Researcher: The target is an HTH hxlR-type domain-containing protein from the Bacteroidota/Chlorobiota group: MENNLNPAHCPAMDTIALIGGRWKVVILHVLSKHARRFGEISVRVPSISRKVLTEQLKELEADGLISRKQYNELPRKVEYALTEYGESLCPLLAYIAAWTKESVHTRLN

The starting antibody Fv is: VH: QITLKESGPTLVKPTQTLTLTCTFSGFSLNPYGLFISWIRQPPGKALEWLALIDGSGIEINNPSLKSRLTVTKDTSKNQVVLTMTNMDPVDTATYYCARVRWSSGFHYWGQGTLVTVSS VL: DIQMTQSPSSLSTSVGDRVTITCRASQGIERALAWYQQKPGKAPKLLIYEASKLRSGVASRFSGSGSGTDFTFTISSLQPEDVATYFCQQSYEYPATFGQGTKLEIK

Folding the sequences together gives this model.
């Protein structure tokens, strides 16, 4: 992409609209490690309520970033996993985390 | 039927640049598609991950080789190209391309191509 | 980088025996671990992902377990076609890293 004459609109804003907010990036990060059950996600996302987590997962699913699979085994198991579309964000999220770690460390010493 | 195949030179001299092409079929590497990864295996040694790229063109390289590696794609040709500069005899290895899911491992591999670096 | 240490480095046993191979990560990787089989001159074949999930089409005698830093790969009853090198790989963070492998032979 070559465009530096009119930077008022940036495709990154579309990404922010898709994954922005307090919770979605953390949820996507947690699911980038492997598929997880609801409770496994909940304990790894600080201060999220069960109601909010449910809403966030539904939005991520509706946006096609995650999928939900119910297994017919005992004990019954429901897992969430990134879709291929969701996984396409993983390199970006890793880069943002690395940049932030370096920047935060430098500012706070 | 998913297949991948590596092609390129099998012998290079020290300091030369290696260019390998991964040609795949049975799937597309579109903007929201899968990752293609390059992995090498020196004779008798462990596999070493080199890089990956997805349909959007986002590339991650192994930091130990970062200045030497470039991965590019041509989605219309179903190809991914590895370029590795300043080859050295220690880079002698079988080079594989593989289709990967981010957290699930390398599901489909090419047959590999042995690249020997010697005078 | 996360280092993967595998043991034993080689193993010679009999058809029908139970085989156990271990893999240790230098830091916690939760369940982000895969096991591969590689025969001489061939590309690796993914057997197990997410520590314990068997890939479709892989024989049920293969299994994996573990979480965190310690992982185990088991062949419940060794078959002649299982002669190969086996290795683990973490996908918790990039660069993905591999164990050195365990060469499995039949007595």
């Amino acid at each position: 992409m070559e465009n530096n004459l009119n930077p008022a609109h940036c495709p990154a804003m579309d990404t922010i609209a898709l994954i922005g907010g307090r919770w979605k990036v953390v949820i996507l990060h947690v699911l980038s490690k492997h598929a997880r059950r609801f409770g496994e996600i909940s304990v790894r996302v600080p201060s999220i309520s069960r109601k909010v987590l449910t809403e966030q997962l539904k939005e991520l699913e509706a946006d096609g970033l995650i999928s939900r699979k119910q297994y017919n085994e005992l004990p019954r198991k429901v897992e969430y996993a990134l879709t291929e579309y969701g996984e396409s964000l993983c390199p970006l999220l890793a880069y943002i985390a690395a940049w932030t770690k370096e920047s935060v460390h430098t500012r706070l010493n | 039927q998913i297949t991948l195949k590596e092609s390129g030179p099998t012998l290079v001299k020290p300091t030369q640049t290696l260019t390998l092409t991964c040609t795949f079929s049975g799937f597309s590497l579109n903007p929201y598609g899968l990752f293609i990864s390059w992995i090498r295996q020196p004779p008798g040694k462990a596999l070493e991950w080199l890089a990956l790229i997805d349909g959007s063109g986002i590339e991650i390289n192994n930091p130990s080789l970062k200045s030497r590696l470039t991965v590019t794609k041509d989605t219309s040709k179903n190809q991914v190209v590895l370029t590795m500069t300043n080859m050295d005899p220690v880079d002698t290895a079988t080079y594989y391309c593989a289709r990967v899911r981010w957290s699930s491992g390398f599901h489909y591999w090419g047959q590999g191509t042995l690249v020997t670096v010697s005078s | 980088d996360i280092q993967m240490t595998q043991s034993p480095s080689s193993l010679s046993t009999s058809v029908g025996d139970r085989v156990t191979i271990t893999c240790r990560a230098s830091q916690g990787i939760e369940r982000a671990l895969a096991w591969y089989q590689q025969k001489p001159g061939k590309a690796p074949k993914l057997l197990i992902y997410e520590a314990s999930k068997l890939r479709s089409g892989v024989a049920s005698r293969f299994s994996g377990s573990g979480s965190g830093t310690d992982f185990t790969f088991t062949i419940s009853s060794l078959q002649p076609e299982d002669v190969a090198t086996y290795f683990c790989q973490q996908s918790y963070e990039y660069p993905a890293t591999f164990g050195q492998g365990t060469k499995l032979e039949i007595k």

Modeller: Nothing here is measured; all structures and effects on binding are computed predictions.

Researcher: Numbering sequentially along each chain, with H: for heavy and L: for light, the first candidate is L:Y92->F in CDR-L3. The tyrosine rests against target K33 and hydrogen-bonds to it through its backbone. How does the mutation change affinity?

Modeller: It probably lowers it. No reliable pose emerges, so the new contacts are unknown. Phenylalanine lacks only the hydroxyl, and the old contacts don't explain why that matters.

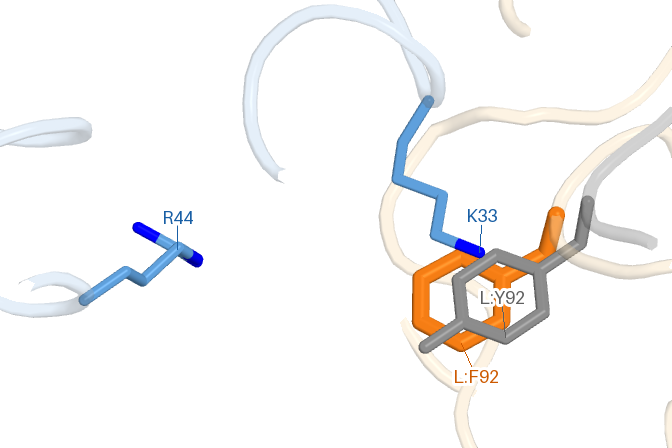
L:Y92->F beside target K33 and R44, with the old side chain gray, the new one orange and target residues blue. Only one of the repeated predictions is pictured each time, with dashes for its possible hydrogen bonds; only those that persist from model to model count as bonds in the text.

Researcher: In CDR-H3, H:R101 forms a salt bridge with target E87, lies against E84 and E87, and hydrogen-bonds to the L82 backbone. Does H:R101->W damage binding?

Modeller: It does; predicted binding suffers. The binder's placement is uncertain, but a neutral, bulky ring probably suits this acidic patch less than a flexible, positive arginine.

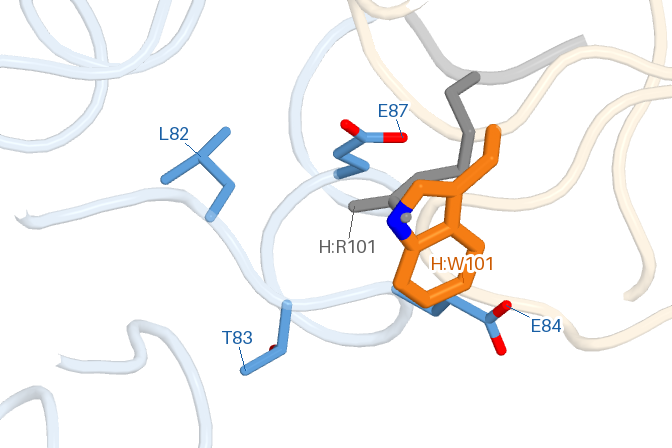
H:R101->W overlaid on the earlier pose, with target L82, T83, E84 and E87.

Researcher: One candidate pairs H:L34->V in CDR-H1 with H:W102->P in CDR-H3. The leucine touches target E84; the tryptophan covers target S32, E87, C90 and P91, its backbone hydrogen-bonding to E87. Should this pair be avoided?

Modeller: Yes, predicted binding drops, with no dependable pose. Proline removes a broad aromatic surface and the backbone NH, a plausible cost, though neither mutation is tested alone.

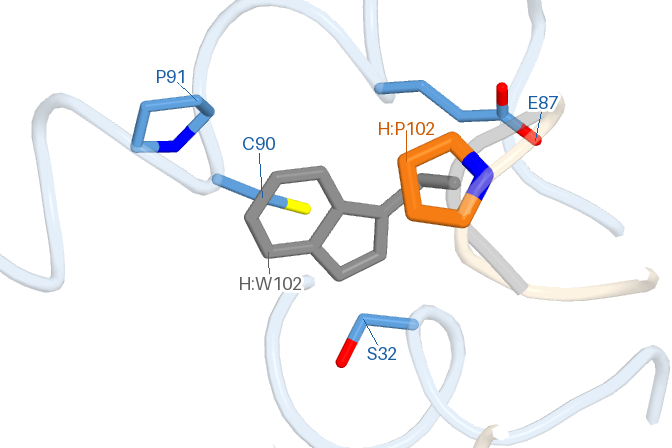
H:W102->P with target S32, E87, C90 and P91.

Researcher: In CDR-L1, L:R31 touches target H34, hydrogen-bonds to it and the A35 backbone, and forms a salt bridge with E40. Is L:R31->H worth pursuing?

Modeller: No, it is predicted to bind worse. Its contacts are unresolved, but the shorter, mostly neutral histidine probably cannot serve all those partners.

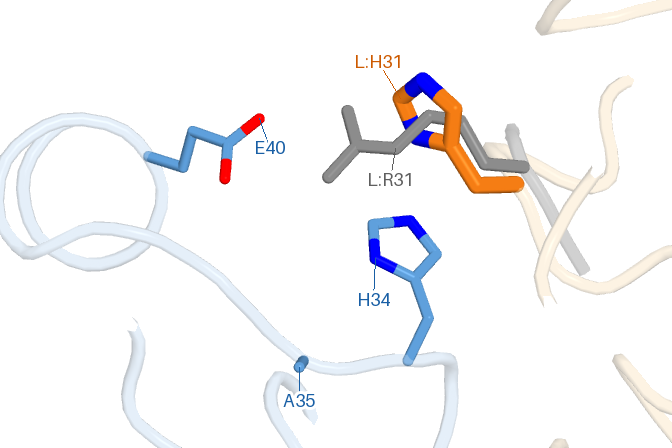
L:R31->H overlaid on the earlier pose, with target H34, A35 and E40.

Researcher: How does H:R101->N change affinity, replacing the arginine that meets target L82, E84 and E87?

Modeller: It probably lowers it, and the pose is uncertain. Asparagine can hydrogen-bond but, like tryptophan, is uncharged, suggesting that arginine's charge and reach matter.

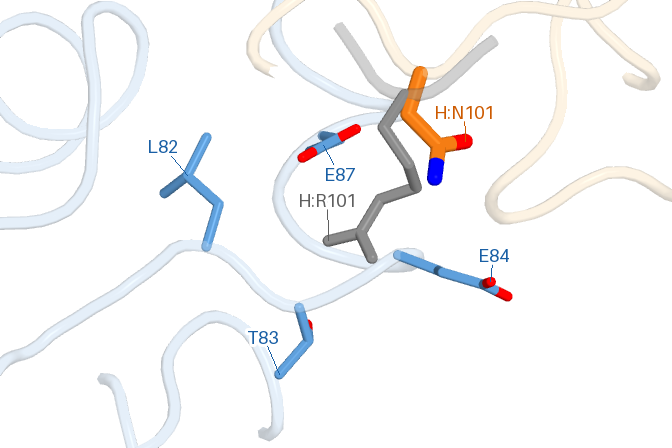
H:R101->N with target L82, T83, E84 and E87.

Researcher: L:E50 in CDR-L2 leans on target H34 and sits near the similarly charged E79. Does L:E50->V damage binding?

Modeller: It does; modelled binding suffers, and no clear pose emerges. Any relief from repulsion may be outweighed by putting a short, branched, nonpolar side chain beside target H34.

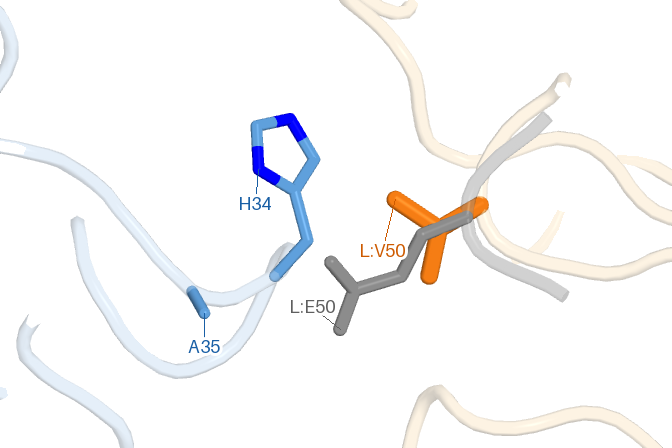
L:E50->V with target H34 and A35.

Researcher: Consider H:Y32->E with H:W102->R. The CDR-H1 tyrosine lies against target Y85, and the tryptophan spans target S32, E87, C90 and P91. Should this combination be avoided?

Modeller: Yes, computed binding drops. The new contacts are unknown. Trading two aromatic rings for charges probably sacrifices close packing, but their effects cannot be separated.

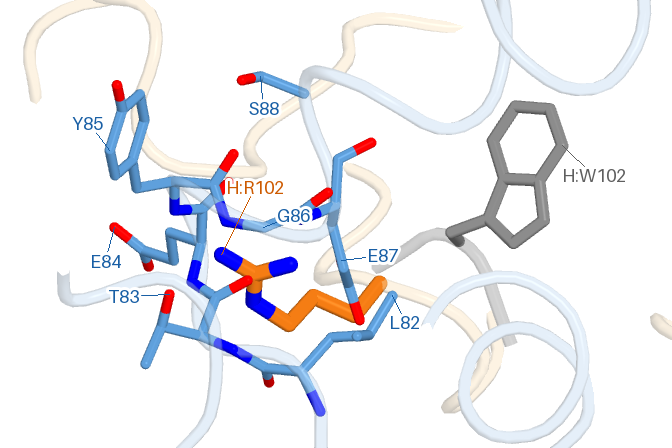
H:W102->R overlaid on the earlier pose, with target L82 through S88.

Researcher: H:D54 in CDR-H2 only grazes target S88. Is H:D54->N worth pursuing?

Modeller: Yes, it is predicted to bind better and becomes the running best. The asparagine makes no persistent target contact, so contacts don't explain the gain. Removing a negative charge near the helix bearing target E84 and E87 may help.

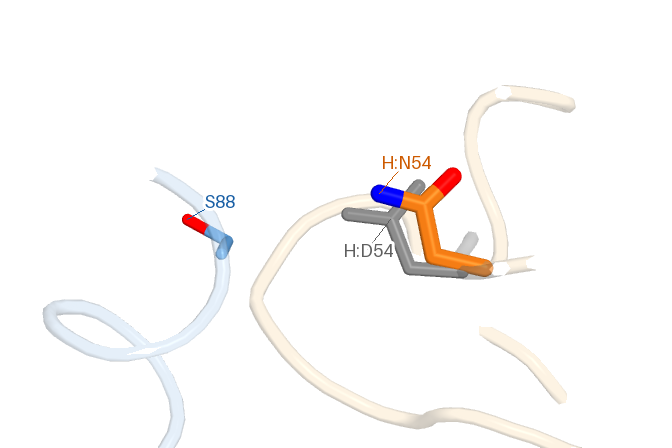
H:D54->N with target S88.

Researcher: With H:N54 carried forward, how does L:S91->D change affinity? This CDR-L3 serine just brushes target K33.

Modeller: It probably lowers it sharply, leaving no trustworthy pose. A nearby lysine doesn't guarantee a salt bridge; aspartate may lose its surrounding water without finding a partner.

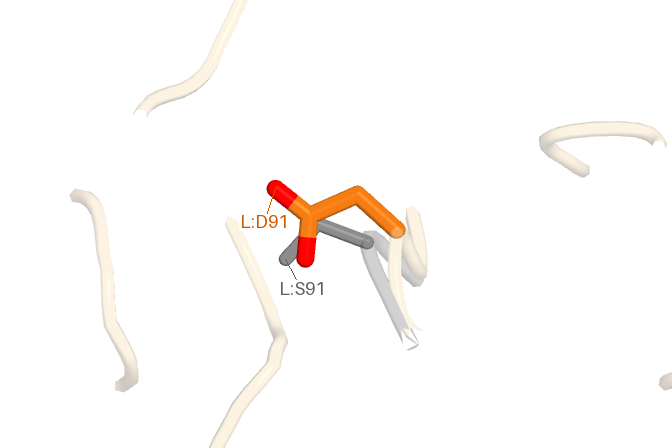
L:S91->D overlaid on the earlier pose, with no target residue close enough to draw.

Researcher: H:R101->H comes with L:E30->Y. The arginine engages target L82, E84 and E87, while the CDR-L1 glutamate forms salt bridges with target R36 and R44. Does the pair damage binding?

Modeller: It does; predicted binding suffers badly. The pose is unresolved. Both mutations probably break charge pairs, though the share of each is unknown.

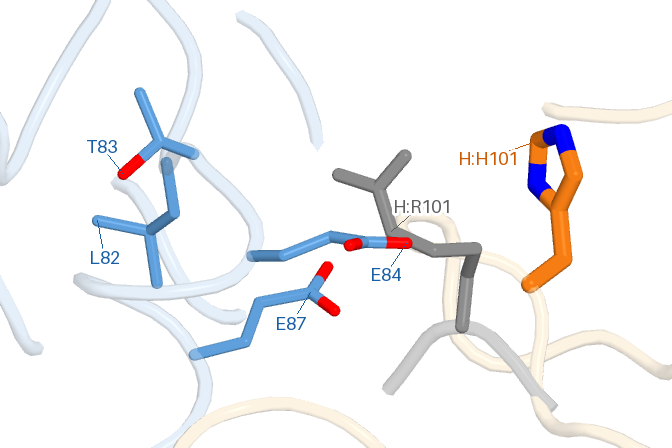
H:R101->H overlaid on the earlier pose, with target L82, T83, E84 and E87.

Researcher: H:I58 in CDR-H2 rests on target P91, and L:A32 in CDR-L1 skims target K33 and H34. Should H:I58->F with L:A32->D be avoided?

Modeller: Yes, expected binding drops steeply, without a reliable pose. The ring might crowd the target helix, or the aspartate might bury a charge; this candidate cannot distinguish them.

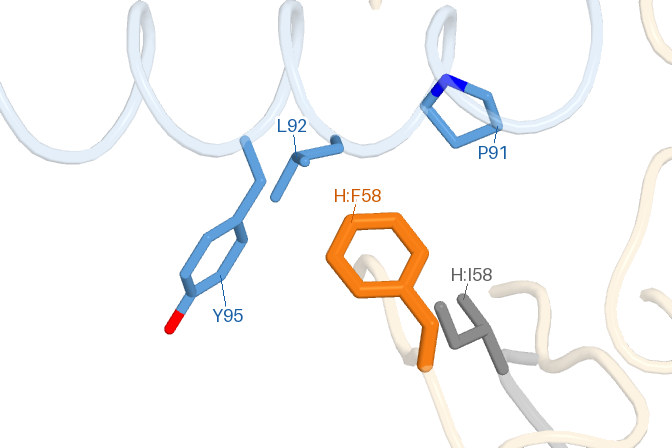
H:I58->F with target P91, L92 and Y95.

Researcher: L:R31->G replaces the arginine that holds target H34, A35 and E40. Is it worth pursuing?

Modeller: No, it is predicted to bind far worse than the running best. Its placement is uncertain, but glycine has no side chain for those bonds. Together with histidine's result, this suggests a need for a long, positive hydrogen-bond donor.

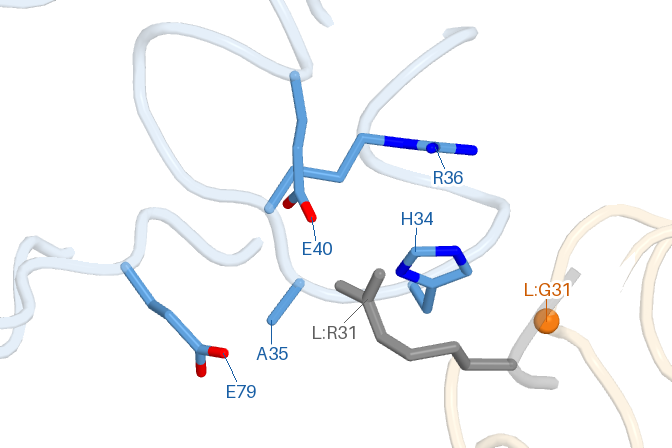
L:R31->G with target H34, A35, R36, E40 and E79.

Researcher: H:S103 in CDR-H3 lightly contacts target S32, K33, H34 and E87. How does H:S103->H change affinity?

Modeller: It probably lowers it greatly. No convincing pose emerges. With so many neighbours around the serine, there may be no room for a ring.

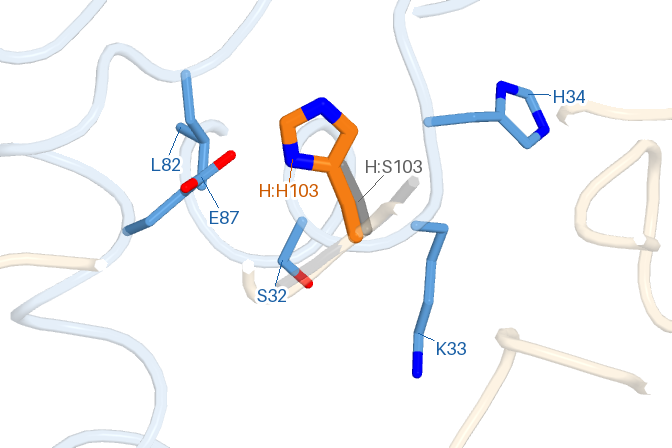
H:S103->H with target S32, K33, H34, L82 and E87.

Researcher: L:K53 in CDR-L2 forms a salt bridge with target E79. Does L:K53->H damage binding?

Modeller: It does; modelled binding suffers severely. The contacts cannot be assigned, but histidine probably lacks the length and steady charge to keep that bridge.

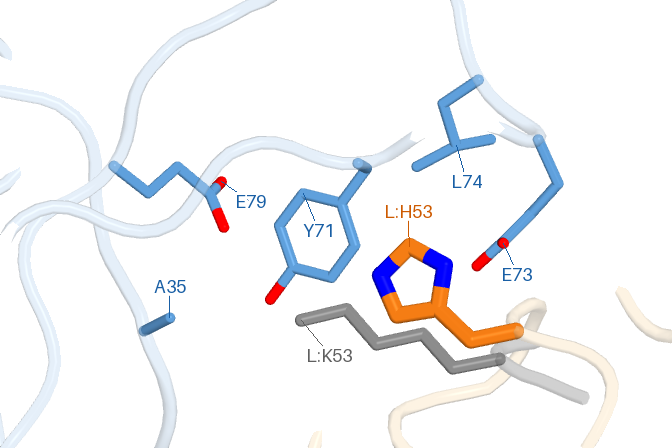
L:K53->H with target A35, Y71, E73, L74 and E79.

Researcher: H:I58->Y changes only the isoleucine resting on target P91. Should it be avoided?

Modeller: Yes, predicted binding drops. Tyrosine still meets target P91, but neighbouring H:I60 loses its own contact there. The larger ring may push it away, which would also fit the candidate containing H:F58.

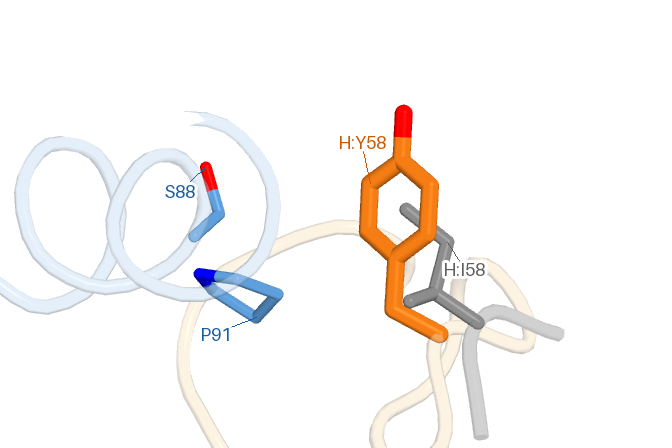
H:I58->Y with target S88 and P91.

Researcher: H:F35 in CDR-H1 also presses against target P91. Is H:F35->L worth pursuing?

Modeller: Yes, it is expected to bind better and becomes the running best. Leucine only grazes target E87 and P91, but H:N54 gains a hydrogen bond to the target S88 backbone, and H:I58 reaches target Y95. The smaller side chain may let CDR-H2 settle against the helix.

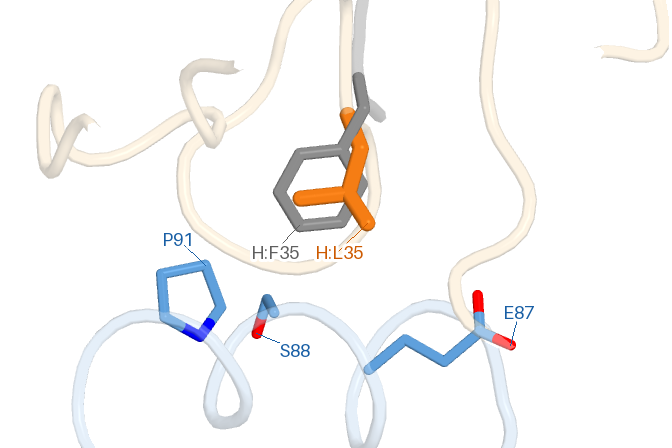
H:F35->L with target E87, S88 and P91.

Researcher: Keeping H:N54 and H:L35, a candidate adds H:L34->G and H:I60->L. H:L34 now only brushes target E84, while H:I60 in CDR-H2 sits against target P91. How does the pair change affinity?

Modeller: It probably raises it, giving a new running best. H:G34 still brushes target E84, H:L60 skims target A94 and Y95, and H:L52 gains contact with target P91. The loops may fit the helix more snugly, but neither mutation can be credited alone.

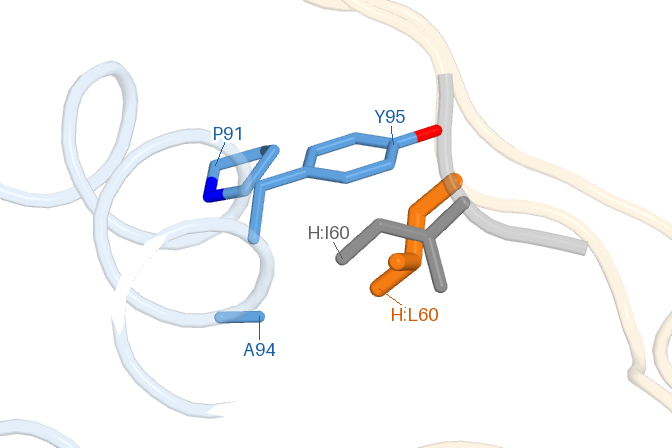
H:I60->L with target P91, A94 and Y95.

Researcher: Which candidate is best overall?

Modeller: The one carrying H:L34->G, H:F35->L, H:D54->N and H:I60->L. It has a confidently modelled interface and is predicted to bind far better than the start: VH: QITLKESGPTLVKPTQTLTLTCTFSGFSLNPYGGLISWIRQPPGKALEWLALINGSGIELNNPSLKSRLTVTKDTSKNQVVLTMTNMDPVDTATYYCARVRWSSGFHYWGQGTLVTVSS VL: DIQMTQSPSSLSTSVGDRVTITCRASQGIERALAWYQQKPGKAPKLLIYEASKLRSGVASRFSGSGSGTDFTFTISSLQPEDVATYFCQQSYEYPATFGQGTKLEIK

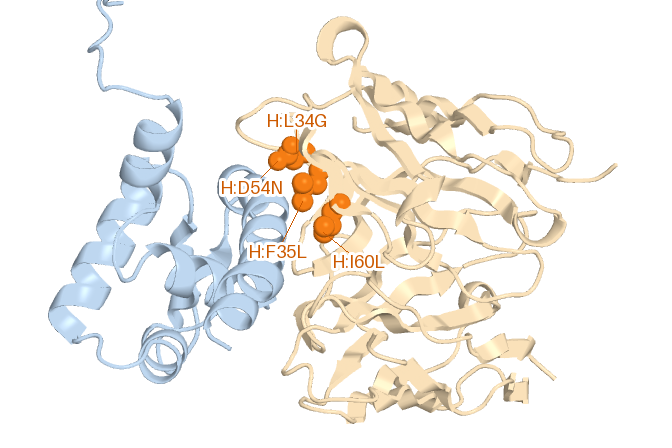
The whole final complex, with the target pale blue, the binder pale orange and side chains that differ from the start as orange spheres.

Researcher: What does this target want from a binder?

Modeller: The predictions favor matched charges. Long, positive side chains face the target's glutamates: H:R101 pairs with E87, H:R99 with E84, L:R31 with E40 and L:K53 with E79. Negative L:E30 meets target R36 and R44. The predictions also favor keeping L:E50 beside target H34 and L:Y92 against target K33.

Along the target helix, they favor aromatic H:Y32 on Y85 and H:W102 over E87, C90 and P91. Nearby, aliphatic side chains appear to fit best, with H:L52 and H:I58 on target P91 and leucine rather than phenylalanine at H:35. Neutral H:N54 supplies a hydrogen bond to the target S88 backbone.

They disfavor shortening or neutralizing the salt-bridging residues, placing rings at H:58 or H:103, and putting aspartate at L:91. The support for H:Y32, H:W102 and L:E30 is less direct because each changes only alongside another mutation, and that for H:R99 and H:L52 rests on modelled contacts alone.